Scientist: The target is the bacterial thiamine biosynthesis protein ThiS: MEIQVNGKKMELEQAVTLEELVTMLKYDKRQIAAEVNLEIIEKDKYTEVMLKEGDVVEIVSFMGGGSL

The starting binder is a nanobody: QVQLQESGGGLVQAGGSLRLSCTTSGFTRSIALVSWFRQAPGEEREFVGAILKLDGITDYADSVKGRFTISRDNAKNTFYLQMNSLKTEDTAVYYCAAKVFARSLGGPLNPIDYWGQGTQVTVSS

How does it sit on the target?

Colleague: All the structures and outcomes here are computed, with no binding measured. Numbering is sequential along each chain, not by an antibody scheme.

The binder's Phe101, in CDR3, lies across target Ala33, Ala34, Glu35, Ile40, Glu58 and Val60, mostly strand residues. Binder Leu33, Ala50, Leu52 and Asp59 gather around the target's loop residue Phe62. Salt bridges join binder Arg29 to target Glu35, and binder Asp55 to target Lys43.

Scientist: Binder Ala50 in CDR2 touches target Phe62, and Lys99 in CDR3 touches target Val60. Is Ala50Met + Lys99Ile neutral for binding?

Colleague: Yes, it is predicted to be about neutral, so the starting design stays. The variant has no reliable placement on the target, so contacts cannot explain why both substitutions are tolerated.

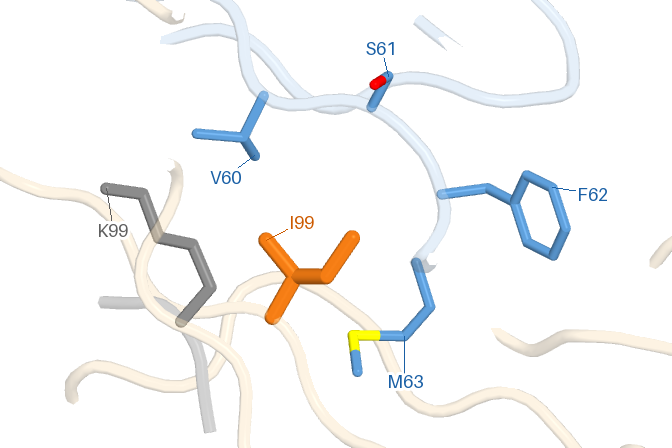
Lys99Ile near target Val60 to Met63, with the old side chain gray, the new one orange and target residues blue. Dashes in these pictures mark polar contacts in a single prediction; the text counts only contacts that most of the models share.

Scientist: What would you expect from Phe101Ile, which replaces the ring lying across the target's strands?

Colleague: Expect weaker binding, and an uncertain pose. Isoleucine is still hydrophobic, but its smaller, branched side chain probably cannot cover that patch as a flat ring does.

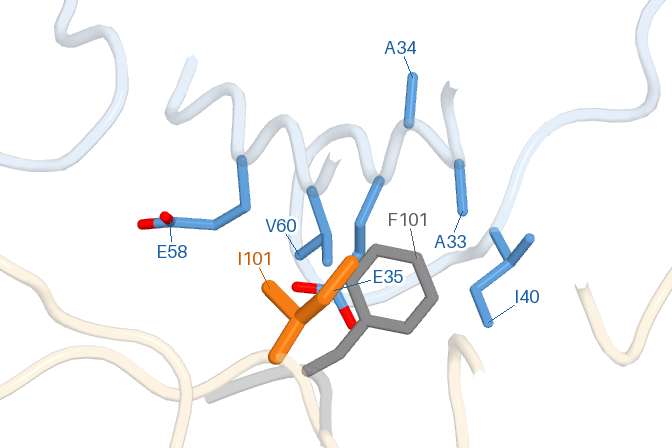
Phe101Ile near target Ala33, Glu35, Ile40 and Val60.

Scientist: Binder Ile57 in CDR2 rests against target Arg30, and Lys99 against target Val60. Does Ile57Val + Lys99Arg bind more tightly than the start?

Colleague: Yes, in the prediction, and it becomes the best design so far. Val57 only grazes target Arg30, Lys43 and Phe62. Arg99 keeps target Val60, reaches Met63 and hydrogen-bonds to the backbone of Ser61. Elsewhere, binder Leu33 gains target Ser61, binder Ala97 gains target Met63, and the backbone of binder Ala102 bonds to target Glu58. Arginine's longer reach and extra hydrogen-bond donors may help, but neither substitution is tried alone.

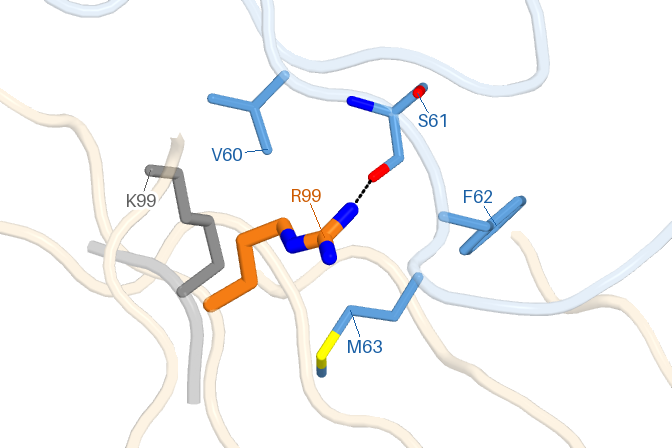
Lys99Arg beside target Val60, Ser61, Phe62 and Met63.

Scientist: Is Ala50Leu + Asp55Gln + Arg99Leu + Ala102Lys neutral on that background? The old residues meet target Phe62, Lys43, the Val60 region and Glu58, respectively.

Colleague: No, it is predicted to be strongly detrimental, with no dependable pose. Giving up both a salt bridge and the arginine's hydrogen bond is a plausible cost, though the four effects cannot be separated.

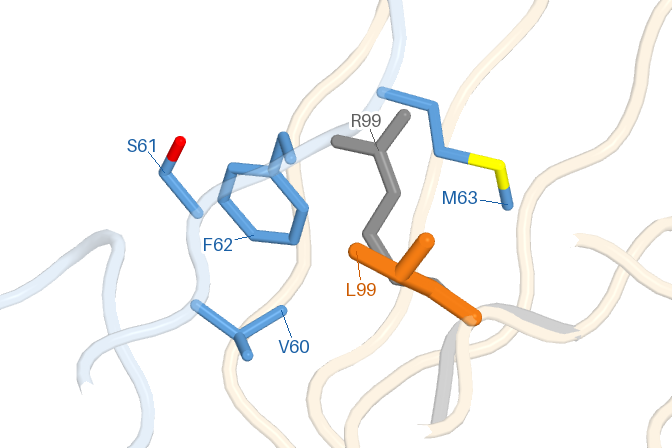
Arg99Leu near target Val60 to Met63, with the variant laid onto the earlier design's pose.

Scientist: What would you expect from Asp55Trp alone? That CDR2 aspartate lies against Lys43, in a target helix, and pairs with its charge.

Colleague: Weaker binding is the expectation. Where the tryptophan would settle is unclear, but it removes the negative charge and adds considerable bulk, and either could hurt.

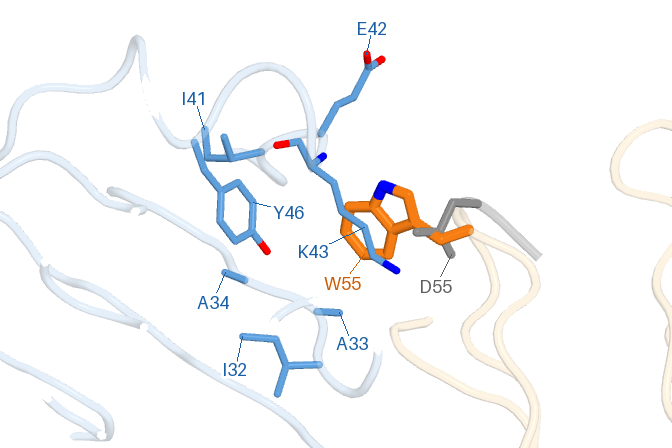
Asp55Trp near target Glu42, Lys43 and Tyr46.

Scientist: Binder Arg29 in CDR1 pairs with target Glu35 and Glu58. Binder Ala50 and, faintly, Thr58 touch target Phe62, while Asp113 in CDR3 meets target Met63. Does Arg29Gly + Ala50Trp + Thr58Leu + Asp113Phe bind more tightly?

Colleague: No, predicted binding is weaker, and the arrangement is unresolved. Lost salt bridges or crowding around target Phe62 could be responsible.

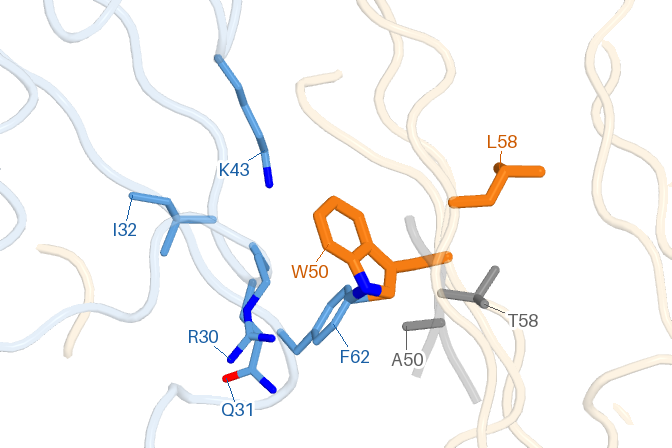
Ala50Trp + Thr58Leu near target Arg30, Lys43 and Phe62.

Scientist: In CDR1, Ser30 touches target Ile40, and Leu33 lies along target Ser61, Phe62 and Met63. Is Ser30Leu + Leu33Glu a neutral change?

Colleague: No, modelled binding is much weaker. No trustworthy pose emerges, but placing a charge against that largely nonpolar stretch is probably costly. The substitution at 30 may contribute too.

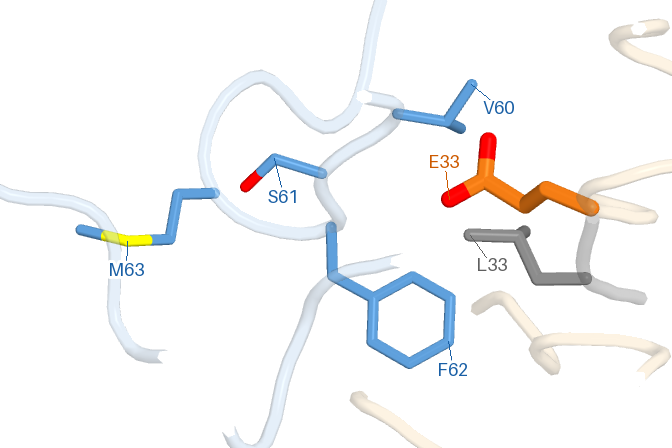
Leu33Glu beside target Val60, Ser61, Phe62 and Met63.

Scientist: What about Leu33Tyr + Phe101Ile, changing both the leucine beside target Phe62 and the ring over the target's strands?

Colleague: Expect weaker binding, again without a clear placement. Phe101Ile is already unfavorable alone, so this says little about tyrosine at 33, except that it does not rescue the variant.

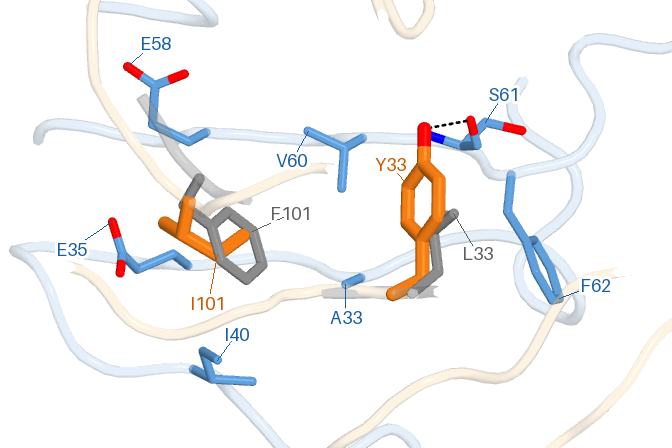
Leu33Tyr + Phe101Ile near target Ile40, Val60 and Phe62.

Scientist: Leu54 in CDR2 leans on target Glu42. Does Leu54Val bind more tightly than the best design so far?

Colleague: Yes, it is predicted to, and it is carried forward. Val54 meets target Ile40 instead, and the shorter side chain may fit better against this nonpolar partner. Binder Ser30 gains a hydrogen bond to target Glu35 as binder Arg29 loses its salt bridge there. Binder Leu33 trades target Ser61 for Val60, and binder Ala97 leaves target Met63.

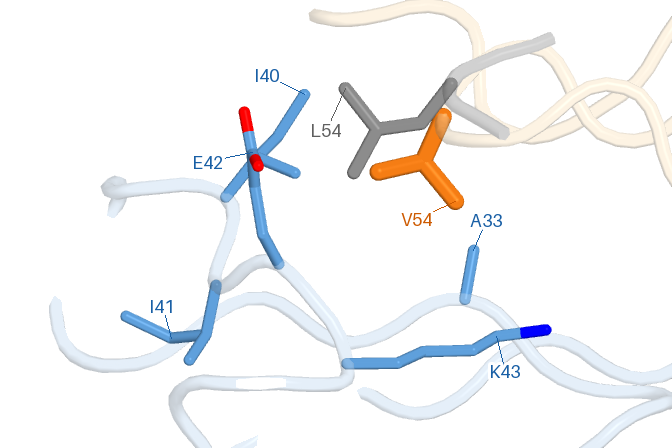
Leu54Val near target Ile40, Glu42 and Lys43.

Scientist: Is Phe101Tyr neutral? The phenylalanine still covers the patch from target Ala33 across to Glu58 and Val60.

Colleague: Yes, the prediction is about the same, so phenylalanine stays. Tyrosine keeps target Ala33, Ala34, Glu35 and Ile40 but leaves Glu58 and Val60. Binder Ser104 gains hydrogen bonds to target Glu58 and the Gly7 backbone. Meanwhile, binder Ser30 loses target Glu35 and Ile40, and binder Arg103 loses its backbone bond to target Glu58. Keeping the aromatic ring seems to preserve what matters.

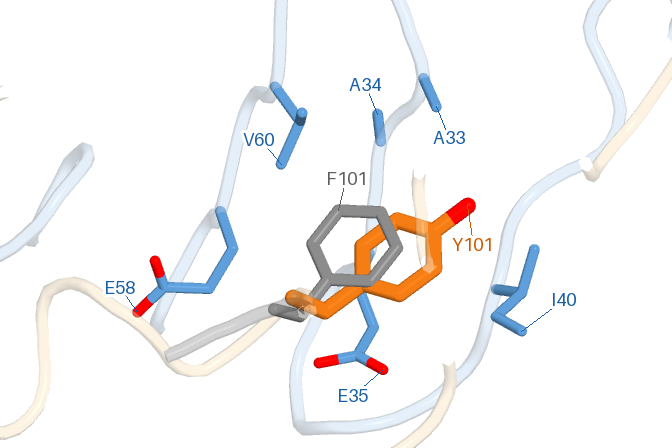
Phe101Tyr near target Ala33, Glu35, Ile40 and Glu58.

Scientist: What would you expect from Ile51Asn + Asp55Tyr + Asp59Ile + Ser104Met? Binder Asp59 contacts target Phe62, which Ile51 only brushes. Binder Asp55 pairs with target Lys43, and Ser104 skims target Glu58.

Colleague: Expect much weaker binding. The pose is too uncertain to read, but the salt bridge is necessarily gone, and a polar residue at the usually buried position 51 might disturb the nanobody itself.

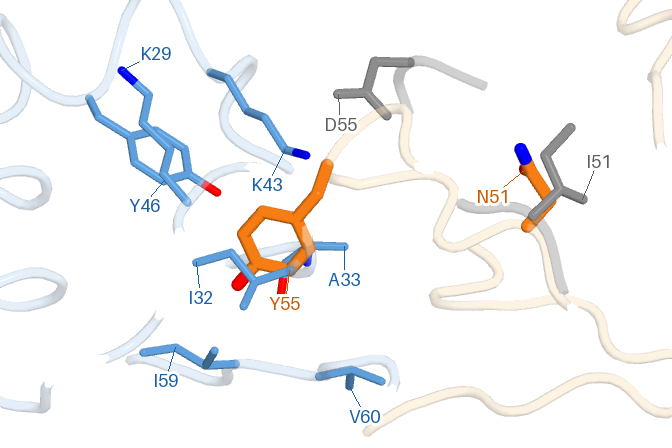
Ile51Asn + Asp55Tyr with target Ile32, Lys43 and Tyr46, the variant laid onto the earlier design's pose.

Scientist: Leu105 in CDR3 has no consistent contact with the target. Does Leu105Phe bind more tightly?

Colleague: No, predicted binding is essentially unchanged, and leucine stays. The ring only brushes target Gly7, probably burying too little surface to matter.

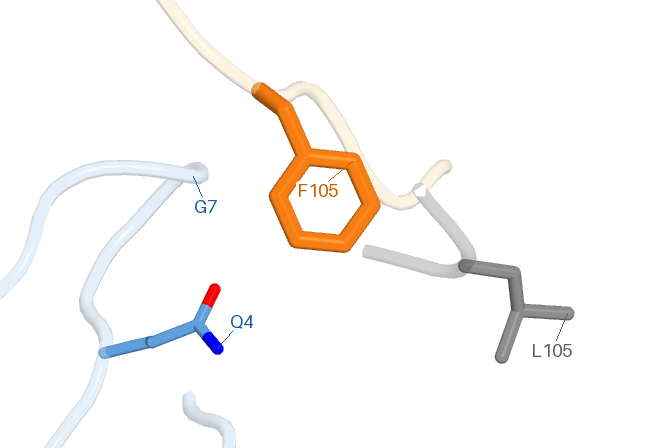
Leu105Phe near target Gln4 and Gly7, with the old binder laid onto the new pose.

Scientist: Ala32 in CDR1 sits on target Val60, and Asp55 holds target Lys43. Is Ala32Phe + Asp55Leu neutral?

Colleague: No, it is computed to be very detrimental, with no convincing pose. A ring may not fit where the alanine sits, and leucine cannot pair with a charge. Either or both could explain it.

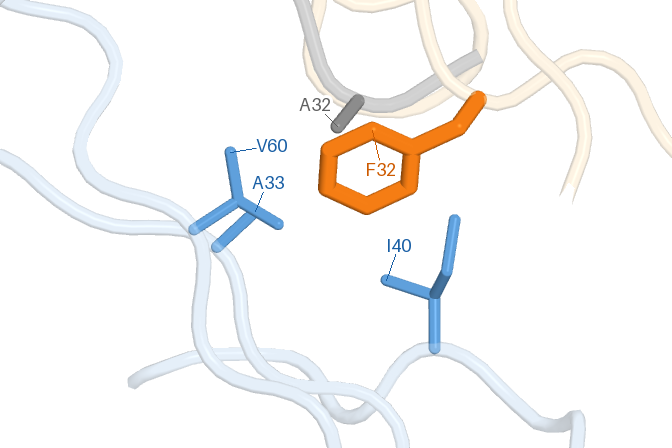
Ala32Phe near target Ala33, Ile40 and Val60.

Scientist: What should Leu105His + Gly107Ala do? Neither CDR3 residue touches the target consistently in the best design so far.

Colleague: Expect roughly unchanged binding, and the pair is not kept. Neither new residue engages the target, which probably explains the tolerance. Binder Ser30 loses its hydrogen bond to target Glu35 at no apparent cost.

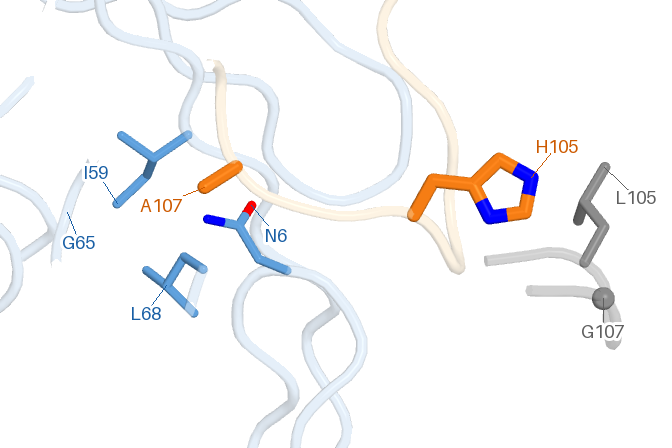
Leu105His + Gly107Ala with target Asn6, Ile59 and Gly65, the old binder laid onto the new pose.

Scientist: Does Val54Ile + Leu105His bind more tightly? Binder Val54 rests on target Ile40, while Leu105 has no steady partner.

Colleague: No, modelled binding is much the same, so neither is adopted. The pose shifts, with Ile54 just reaching target Ala33 and Ile40 and His105 still unengaged. Hydrogen bonds from binder Ser30 to target Glu35 and from the binder's Arg103 backbone to target Glu58 disappear. Isoleucine is as large as leucine but branches near the backbone like valine, so shape may count more than size here.

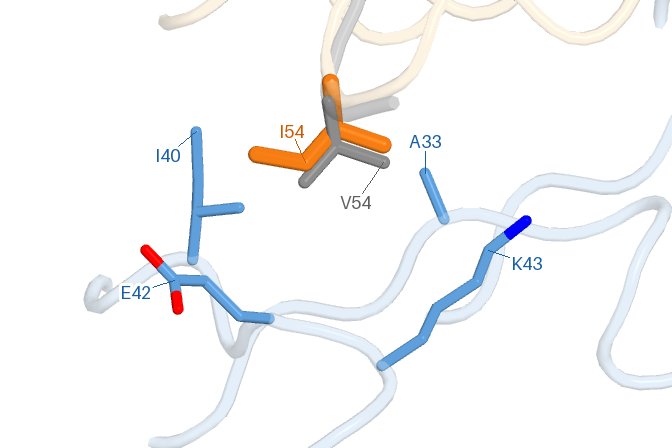
Val54Ile near target Ala33, Ile40, Glu42 and Lys43.

Scientist: Is Ala102Gly + Leu105His + Asn110Asp + Ile112Ala neutral? Of these CDR3 residues, only Ala102 has a steady contact, its backbone bond to target Glu58.

Colleague: No, it is predicted to be beneficial, and all four enter the best design so far. The pose shifts, Gly102 only grazes target Glu58, and the other three still make no steady contact. Binder Arg29 regains its salt bridge with target Glu35, and binder Arg99 re-forms its bond to the target's Ser61 backbone, while the binder's Ser30 and Arg103 hydrogen bonds go. The substituted residues' own contacts don't explain the gain. The loop may settle differently, but no single substitution can take the credit.

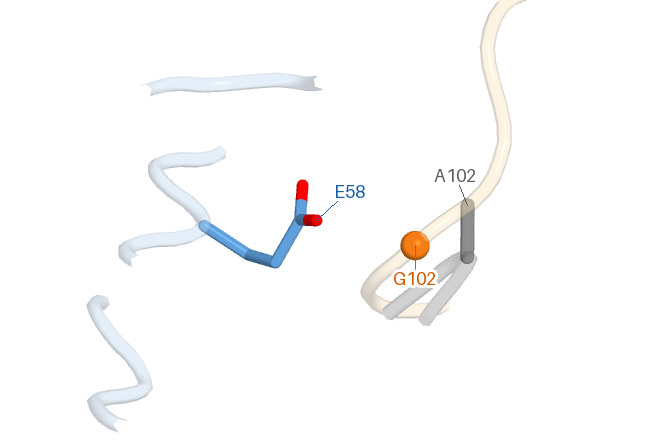
Ala102Gly beside target Glu58.

Scientist: What would you expect from Ile51Val + Leu52Tyr? In CDR2, Ile51 skims target Phe62, and Leu52 nestles against target Gln31, Ile32 and Phe62.

Colleague: Expect much weaker binding. Yet Tyr52 keeps those partners, adds target Ala33 and Ser61, and hydrogen-bonds to the backbones of target Gln31 and Phe62. Binder Leu33 and Phe47 also gain contacts. On the other hand, Val51 has no steady partner, binder Ser30 leaves target Ile40, and binder Val57 leaves target Phe62. These contacts don't explain so large a drop, and a busier interface need not be a better one.

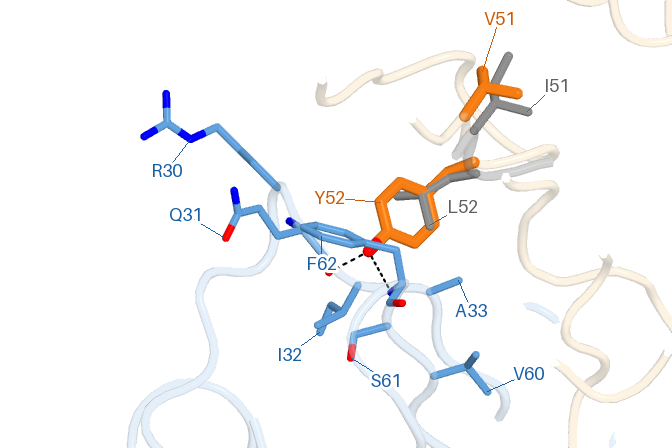
Ile51Val + Leu52Tyr near target Gln31, Ile32 and Phe62.

Scientist: Binder Phe101 still covers the target's strands, with Gly102 just reaching target Glu58. Does Phe101His + Gly102Lys bind more tightly?

Colleague: No, predicted binding is far weaker, and the pose is uncertain. The smaller, more polar histidine probably suits target Ile40 and Val60 poorly, and lysine may constrain the loop, but their effects are not separated.

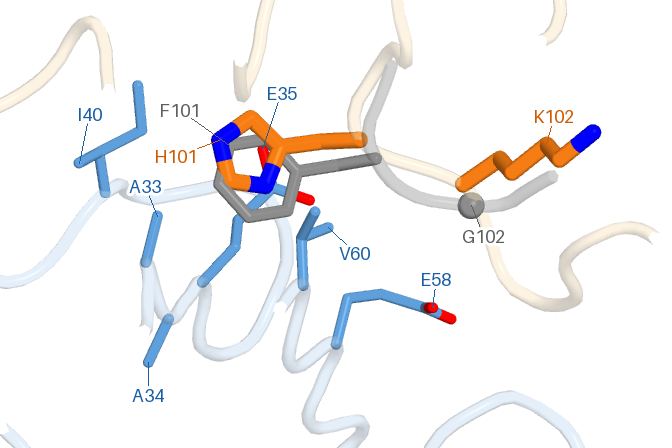
Phe101His + Gly102Lys near target Glu35, Ile40, Glu58 and Val60.

Scientist: Which design is best overall?

Colleague: It carries Leu54Val + Ile57Val + Lys99Arg + Ala102Gly + Leu105His + Asn110Asp + Ile112Ala. It is predicted to bind far better than the start, with moderate confidence in the modelled interface.

Its sequence is: QVQLQESGGGLVQAGGSLRLSCTTSGFTRSIALVSWFRQAPGEEREFVGAILKVDGVTDYADSVKGRFTISRDNAKNTFYLQMNSLKTEDTAVYYCAARVFGRSHGGPLDPADYWGQGTQVTVSS

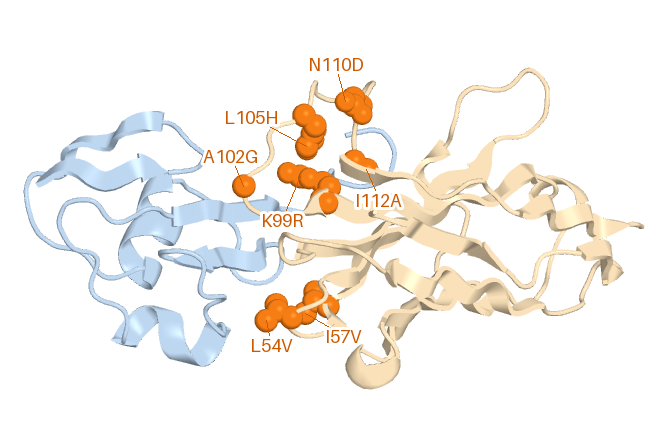
The final complex, with the target pale blue, the binder pale orange and side chains that differ from the start as orange spheres.

Scientist: So what does this target want from a binder?

Colleague: The predictions favor an aromatic ring at binder position 101, phenylalanine or tyrosine, over target Ala33 to Glu35 and Ile40. Around target Val60 and Phe62 they favor modest nonpolar side chains, as in binder Ala32, Leu33, Ala50, Leu52 and Val57, though none is varied alone. At binder position 54, valine against target Ile40 does better than leucine.

The favored design also matches charges, with binder Asp55 facing target Lys43 and binder Arg29 facing target Glu35, while binder Arg99 bonds to the target's Ser61 backbone. Binder position 105 tolerates change.

The predictions argue against isoleucine at 101 and against replacing Asp55, since every variant lacking it fares worse. From combined substitutions only, they also caution against a charge at 33, larger rings at 32 or 52, histidine at 101 and lysine at 102.